Mutating an antibody against LexA

The target was the SOS regulatory protein LexA from Actinomycetes, possibly a single domain of it, and the binder was an antibody Fv. All structures and binding effects described here were computed, and none was measured in an experiment.

Target sequence: MAPSPPAERQQPFLTAEENFEEALTLPASLVGHGDFFTLRVRGDSMIEAAICDGDIVVVRRQPTADNGAIVAAMLDGEATVKVLQVTDGHVRLLPRNPHYPPVDADDATILGLVVSILRRLR

Starting design: VH: EVQLQQSGAELVKPGASVKLSCKASGYKIHMLAIYWVKQRPGQGPEWIGEIFLPLDLTKFNEKFKSKATLTVDKSSSTAYIQLSSLTSEDSAVYYCSSQGATTSSINGLEYWGQGTTLTVSS VL: DVVMTQTPKFLLVSAGDRVTITCKASQSVRDDLAWYQQKPGQSPKLLIYYASKRYTGVPDRFTGSGYGTDFTFTISAVQAEDLAVYFCQQNFDGRLTFGGGTKLEIK

Here is the predicted structure of the unmutated complex.
């Protein structure tokens, strides 16, 4: 009797996608002031926050964010978009999809605060 | 402890190009960003540009966009600046600086190389 | 670009004097302002970040304050080894700009 293959692990991937600065000059009234970059969302870990596969998130580059903010973070060499939780000095990254667990992230690097979402409706 | 070791002084003719290096050593480099700064005698520093390492994004001061090219060789932990079409206005000390990729909330330029003196002889 | 106007350009003081240096930003940078010391022949060293927080190992005679557009750097009792150029730097908009510098000399 052949052994069953291991269960496949589904993971959302958030990959960096460069936008041209000229093409993404947004008014301060829309995004606020600061240093911005964008990421394209891959997967559905934030679906309950209405952040969908294929969306572009606008991120204000900053080293910290308030507890409960939606952030872009680097963890294990991968960029990800999650909710930041800081409790008693411990950092976790929370998905907004019940199929994904919270991730302990004391060693994550905060890339910035998500301030806007751009969705193409083609 | 991070140390940034820059390449040695350069004497070049007008119209030439030069490539300066900045090698990081000490502990494993999870650098967040590499900055390049120009400083002429008696003047304040000028930011040339930056590589944001998690996403491989480059950004330039508009004054230097056509003058400078920034690259990184991650396998050797070495950043490079190439300066083209040199003139006497390019004679300066060039610094590399870095911001560590930690959970630290430091927003300043924490690590600095020793500087490379570039002299463009007209 | 955010213009950082730093004053004064030059100070000649006695050991033990209080030194005050100011930077004014042409628009708000919130608290995203740092102060550096550059001794003769050396690279800059970070002293103050987030306008008021002292970097590791920096003596407590060095202080910074301010928010928005007006920032102050103070040395409470100057020592001979404080001979240097001091300058501020903002990075609020990701386009770093520096003050012109203040040369501090000790009698």
């Amino acid at each position: 009797m052949a052994p069953s293959p291991p269960a496949e692990r589904q993971q959302p991937f958030l990959t960096a996608e460069e936008n041209f600065e000229e093409a993404l000059t947004l008014p301060a009234s829309l995004v606020g002031h600061g240093d911005f970059f964008t990421l394209r969302v891959r997967g559905d870990s934030m679906i309950e926050a209405a952040i969908c596969d294929g969306d572009i998130v606008v991120v204000r580059r900053q080293p910290t964010a308030d507890n409960g903010a939606i952030v872009a973070a680097m963890l294990d060499g991968e960029a990800t978009v999650k909710v930041l939780q800081v409790t008693d000095g411990h950092v976790r990254l929370l998905p907004r999809n019940p199929h994904y667990p919270p991730v302990d992230a004391d060693d994550a690097t905060i890339l910035g605060l998500v301030v806007s979402i751009l969705r193409r409706l083609r | 402890e991070v140390q940034l070791q820059q390449s040695g002084a350069e004497l070049v003719k007008p119209g030439a190009s030069v490539k300066l290096s900045c090698k990081a050593s000490g502990y494993k480099i999870h650098m967040l960003a590499i900055y390049w700064v120009k400083q002429r005698p008696g003047q304040g520093p000028e930011w040339i540009g930056e590589i944001f390492l998690p996403l491989d994004l480059t950004k330039f001061n508009e004054k230097f966009k056509s003058k400078a090219t920034l690259t990184v060789d991650k396998s050797s932990s070495t950043a490079y600046i190439q300066l083209s079409s040199l003139t006497s206005e390019d004679s300066a000390v060039y610094y590399c600086s870095s911001q560590g990729a930690t959970t630290s909330s430091i927003n300043g330029l924490e690590y600095w190389g020793q500087g490379t003196t570039l002299t463009v002889s007209s | 670009d955010v213009v950082m106007t730093q004053t004064p350009k030059f100070l000649l003081v006695s050991a033990g004097d209080r030194v005050t240096i100011t930077c004014k930003a042409s628009q708000s940078v919130r608290d995203d302002l740092a102060w550096y010391q550059q001794k003769p022949g050396q690279s800059p060293k970070l002293l103050i970040y987030y306008a008021s927080k002292r970097y590791t190992g920096v003596p407590d005679r060095f202080t910074g304050s301010g928010y928005g557009t007006d920032f102050t750097f103070t040395i409470s009792a100057v020592q001979a080894e404080d001979l240097a150029v001091y300058f501020c730097q903002q990075n609020f908009d990701g386009r770093l700009t520096f003050g012109g510098g203040t040369k501090l000399e000790i009698k």

Residues are numbered sequentially along each chain, without an antibody numbering scheme. The starting design sat mainly on its heavy CDR-H2 loop. Heavy F52, P54 and L55 covered a hydrophobic patch formed by target F37, L39 and L111. Beside it, target R61 lay against heavy F52, made a salt bridge with heavy E50 and hydrogen-bonded to heavy Y35, while heavy K59 paired with target D35. Light F92 rested on target H33. Some like charges also stood close together: heavy E50 and target D35, heavy K59 and target R61, and light R30 and target R60.

1. Heavy I29→Q, L55→F and T102→G together scored far above the starting design. Heavy L55 had reached target F37 and L39, and the larger aromatic ring added A16, A79 and L111, plausibly filling the patch better. In CDR-H3, heavy T102 had only grazed target T109, whereas glycine made a backbone hydrogen bond to it. Heavy Q29 brushed target P12, where isoleucine had no steady contact. The pose shifted: heavy P54 left target L111, heavy A24 met P12, and heavy H30 engaged L14 and the backbone of Q11. No single mutation could be credited, and all three were carried forward.

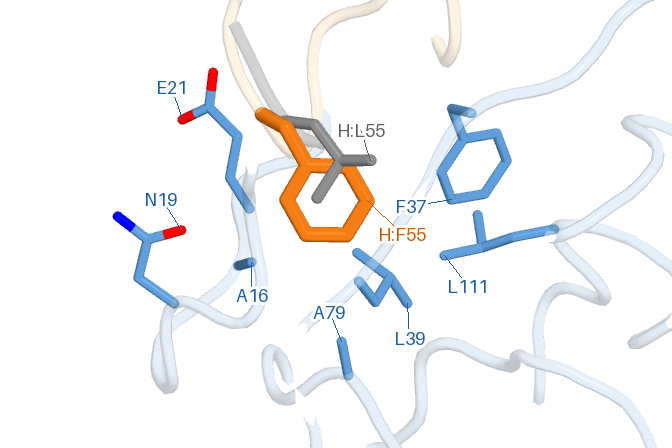
Heavy L55→F near target F37, L39, A79 and L111, with the old binder laid onto the new pose, the old side chain gray, the new one orange and target residues blue. Throughout, dashed lines are the polar contacts of just the one model drawn; the description keeps to bonds found in a majority of the models.

2. Heavy G102→S with light Y50→T and D93→W was computed to be strongly unfavorable against the best design so far. Heavy G102 had bonded to target T109, light Y50 had skimmed P63, and light D93 had rested on G34. The variant could not be placed reliably, so its contacts were unknown. Tryptophan may have been too bulky beside target G34.

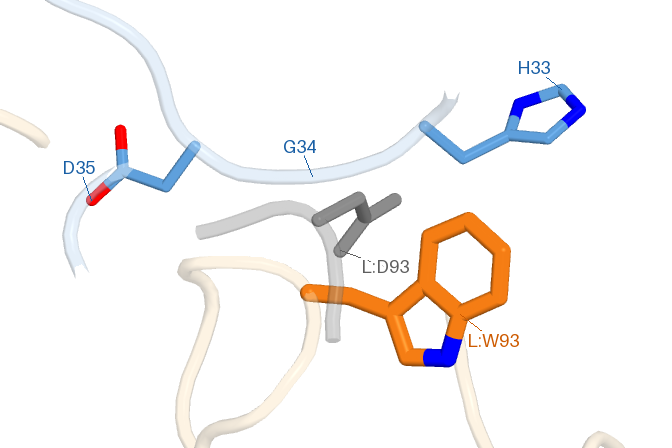
Light D93→W with target H33, G34 and D35.

3. Combining heavy E50→K and F55→L scored far below the best design so far. No dependable pose emerged. Lysine put a positive charge where glutamate had paired with target R61, and leucine gave up the broad aromatic surface. Since the starting design had found a pose with leucine, the charge reversal was a reasonable suspect, though it was not isolated.

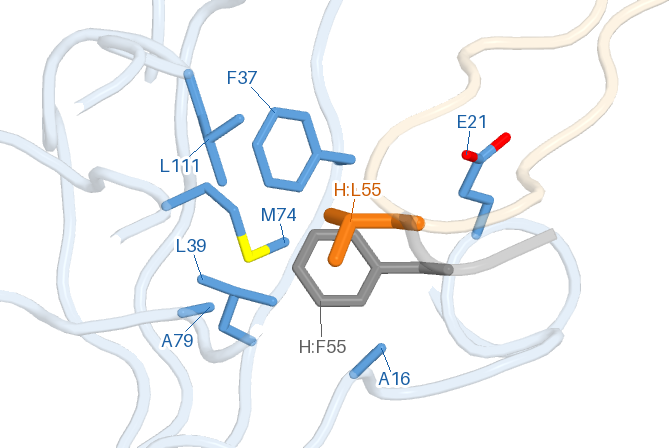
Heavy F55→L among target A16, F37, L39, A79 and L111.

4. Heavy Y27→W, L53→V and G102→K were computed to be very unfavorable. Heavy Y27 had been marginal, just reaching target R9, but heavy L53 had lain against F13. Valine would shorten that hydrophobic reach, and lysine would add a long charged chain where the backbone approached target T109. Both remained conjectures because the placement was uncertain.

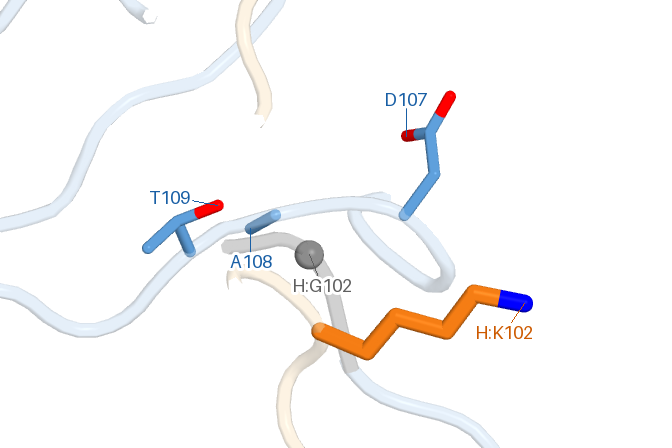
Heavy G102→K near target D107, A108 and T109, with the variant laid onto the earlier design's pose.

5. With heavy Y35→L, heavy Q99→I and light G94→N, the design scored far below the best so far. The old residues had made only light contact, the heavy pair with target R61 and the glycine with D35. Those contacts explained little, and no reliable pose resulted. Replacing two polar side chains with hydrocarbons may have left the arginine poorly accommodated.

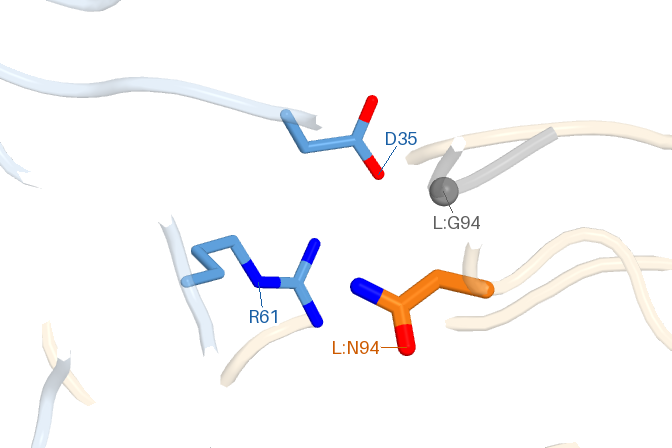
Light G94→N with target D35 and R61.

6. The pair heavy I34→T and light D93→T was computed to be strongly unfavorable. Isoleucine had lain against target F13, which the smaller, more polar threonine no longer held. Light T93 only grazed target G34 and D35. In the shifted pose, heavy P54 reached target M74 and light F92 formed a backbone hydrogen bond with D35, but heavy A24 and H30 lost their hold on Q11, P12 and L14. Releasing that target loop probably outweighed the gains.

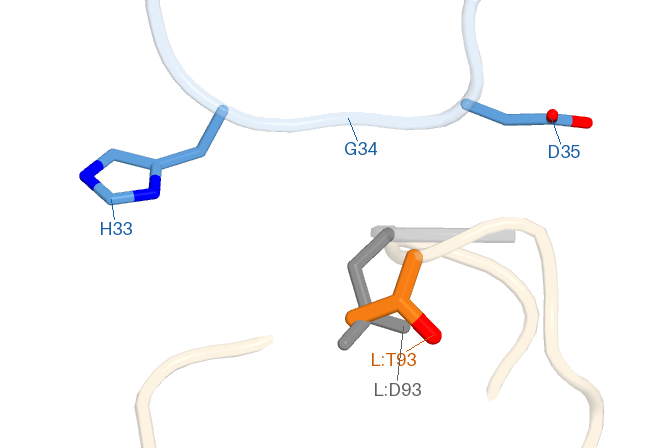
Light D93→T beside target H33, G34 and D35.

7. Heavy L32→M and light D93→Y scored below the best design so far. Methionine kept leucine's contact with target T109, while tyrosine lay against H33 instead of G34. The binder moved, bringing heavy P54 to target M74 and L111 and light F92 to G34. Heavy A24 and H30 again let go of target Q11, P12 and L14, a possible source of the decline.

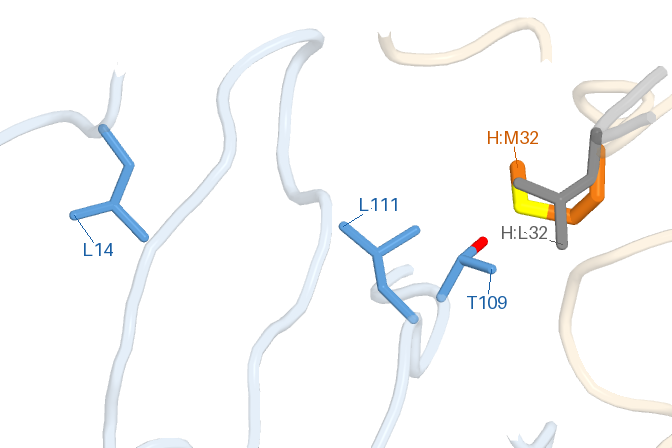
Heavy L32→M with target L14, T109 and L111.

8. Heavy H30→T and I106→V were computed to be favorable. Histidine had contacted target P12 and L14 and hydrogen-bonded to the backbone of Q11, whereas threonine kept only P12. Valine skimmed target P63 just as isoleucine had. Elsewhere, heavy K74 in the framework gained contact with target F13. Perhaps the smaller residue at heavy 30 let this loop settle better, but the contacts did not fully explain the gain. Both mutations were carried forward into the new best design so far.

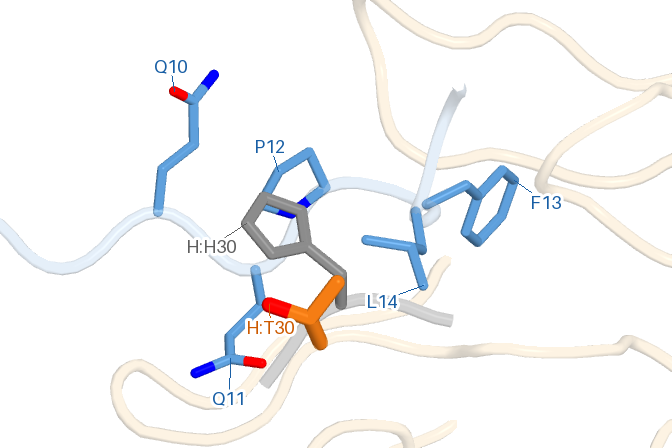
Heavy H30→T alongside target Q10 through L14.

9. Introducing heavy Y27→D and light F92→M gave a design that scored far below the new best. Neither residue at heavy 27 steadily touched the target, and methionine met target H33 as phenylalanine had. The losses lay elsewhere: the pose shifted, heavy A24 and M31 left target F13, and heavy M31 lost its backbone hydrogen bond with L14. The tyrosine may have supported the shape of CDR-H1 from outside the interface.

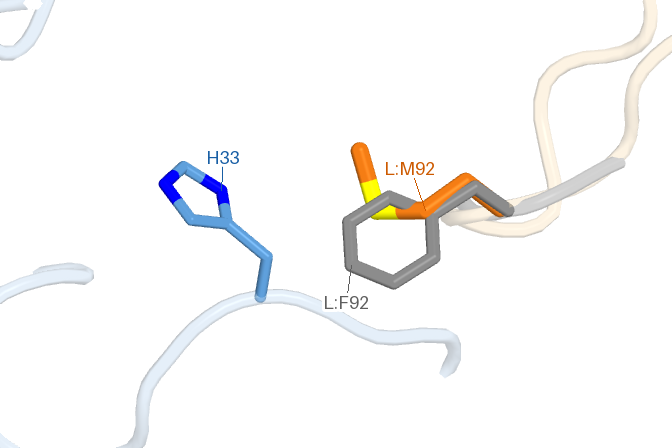
Light F92→M beside target H33, with the old binder laid onto the new pose.

10. Heavy F52→L and F55→I were computed to be highly unfavorable. Heavy F52 had covered target F37 and R61, while heavy F55 by now spanned A16, N19, E21, F37, L39, A79 and L111. The variant had no trustworthy pose. Both replacements were hydrophobic, suggesting that the size and flat shape of one or both rings mattered too.

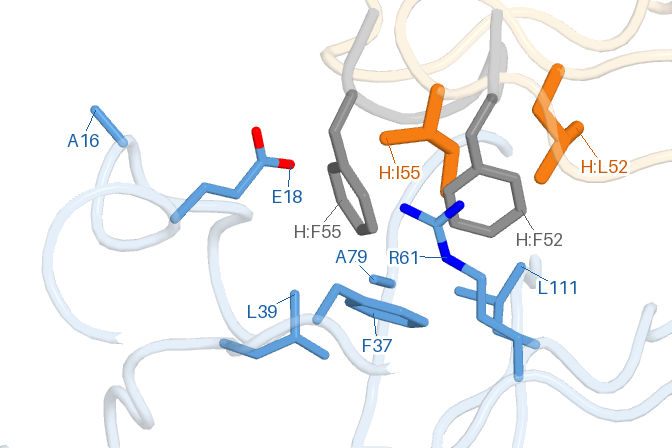
Heavy F55→I and F52→L with target F37, L39, R61, A79 and L111.

11. Heavy T30→H, heavy T103→D and light D93→S scored below the best design so far. The restored histidine did not recover its earlier contacts, leaving target P12 and merely brushing T109. Heavy D103 lost threonine's faint contact with target D106, possibly through charge repulsion, and light S93 only skimmed G34 and D35. As the pose moved, heavy P54 reached target M74, but heavy A24 and M31 lost F13, and the backbone bond to L14 disappeared.

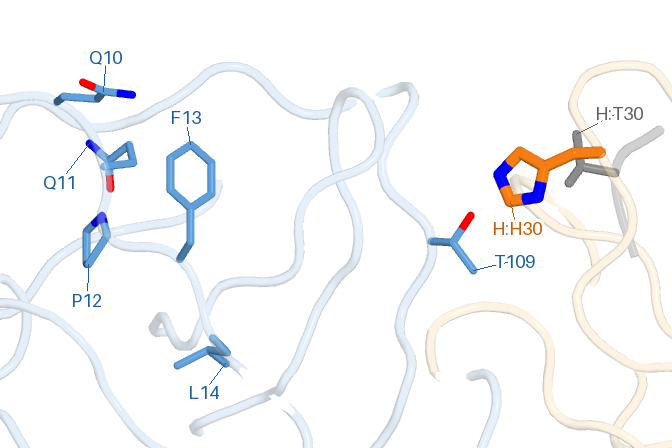
Heavy T30→H with target Q10 through L14 and T109.

12. The combination of heavy L57→V, heavy G102→W and light D93→T was computed to be very unfavorable. The old residues had engaged target E21, T109 and G34, respectively, and the variant's position could not be settled. Tryptophan may have crowded the backbone contact at heavy 102. Every design with a side chain there had trailed its glycine counterpart, though always with other mutations present.

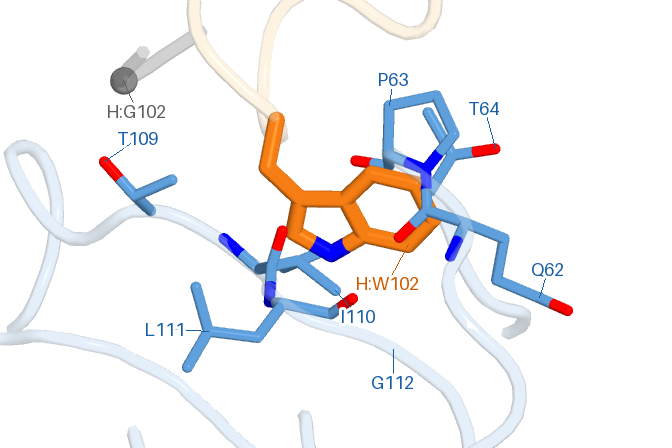
Heavy G102→W near target P63, T109 and L111, with the variant laid onto the earlier design's pose.

13. Heavy Y27→R, K28→R and F55→Y scored below the best design so far. Heavy 27 and 28 lacked steady target contacts both before and after. Tyrosine retained target A16 and L39 but lost the ring's other partners, including F37, A79 and L111, so its hydroxyl may have suited the hydrophobic patch poorly. Heavy P54 gained target M74, while heavy Y35 lost its hydrogen bond to R61 and heavy L57 left E21.

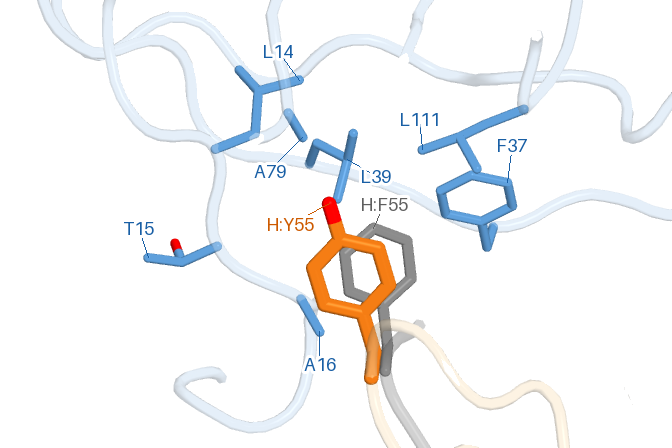
Heavy F55→Y among target A16, F37, L39, A79 and L111.

14. Heavy L53→D with L57→I was computed to be strongly unfavorable. The leucines had lain against target F13 and E21, respectively, and no convincing placement was found without them. A carboxylate would be a poor partner for the nonpolar face of target F13, although isoleucine's different branching could also have contributed.

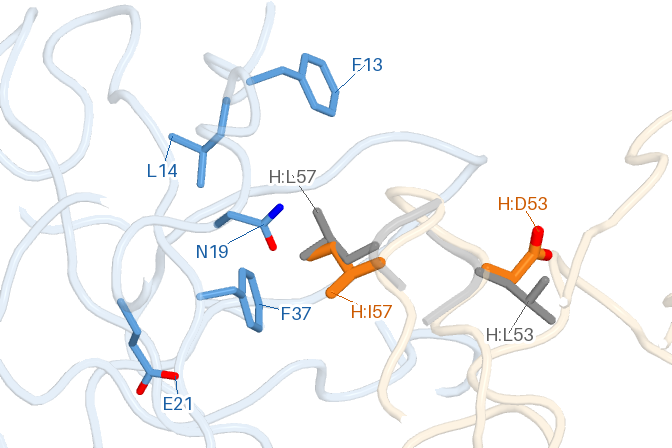
Heavy L57→I and L53→D with target F13, L14, N19, E21 and F37.

15. Heavy G26→L, heavy P54→Y and light G94→N scored far below the best design so far. Heavy G26 had no steady partner and light G94 had just grazed target D35, but heavy P54 had rested on L14 and shared a backbone hydrogen bond with A16. The new pose was unresolved. Removing a proline and two glycines could have altered loop shapes, and tyrosine may have been too large for the site.

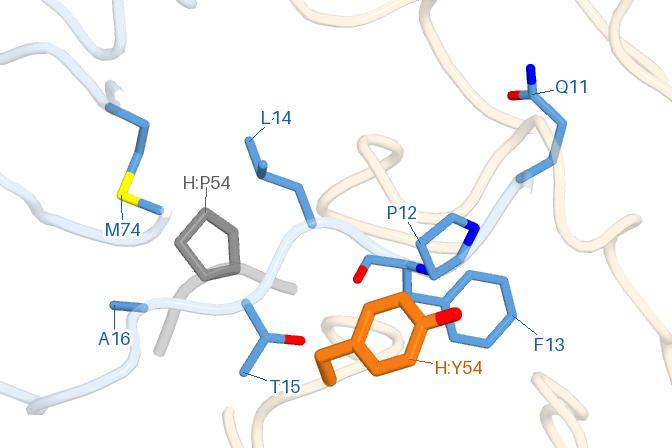
Heavy P54→Y near target F13, L14, A16 and M74, with the variant laid onto the earlier design's pose.

The best design overall was design 8, carrying heavy I29→Q, H30→T, L55→F, T102→G and I106→V with an unchanged light chain. It scored far above the start, and its interface was predicted with confidence.

Final design: VH: EVQLQQSGAELVKPGASVKLSCKASGYKQTMLAIYWVKQRPGQGPEWIGEIFLPFDLTKFNEKFKSKATLTVDKSSSTAYIQLSSLTSEDSAVYYCSSQGAGTSSVNGLEYWGQGTTLTVSS VL: DVVMTQTPKFLLVSAGDRVTITCKASQSVRDDLAWYQQKPGQSPKLLIYYASKRYTGVPDRFTGSGYGTDFTFTISAVQAEDLAVYFCQQNFDGRLTFGGGTKLEIK

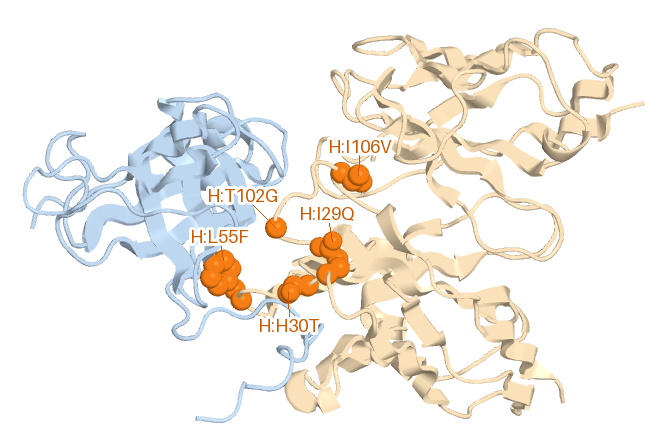
The whole final complex, with the target pale blue, the binder pale orange and side chains that differ from the start as orange spheres.

The predictions favored an interface carried by the heavy chain, although no mutation was tested alone. The target patch of F37, L39, A79 and L111 preferred phenylalanine at heavy 55, with heavy F52 alongside. Target F13 favored a hydrophobic surround from heavy A24, M31, I34, L53 and V72, joined by the side chain of heavy K74. Heavy M31 and P54 held target L14 and A16 through backbone hydrogen bonds, with a compact threonine at heavy 30 against P12. Target R61 suited an acid at heavy 50 and polar partners at heavy 35 and 99, target D35 suited lysine at heavy 59, and target T109 suited glycine at heavy 102. At the edge, light Y50, F92 and D93 met target P63, H33 and G34, and no design replacing them scored higher. The predictions argued against a positive charge at heavy 50, smaller or polar residues around target F13, loss of the CDR-H2 rings, a hydroxyl at heavy 55, added bulk at heavy 54 or 102, and pose shifts that released the target loop from P12 to L14.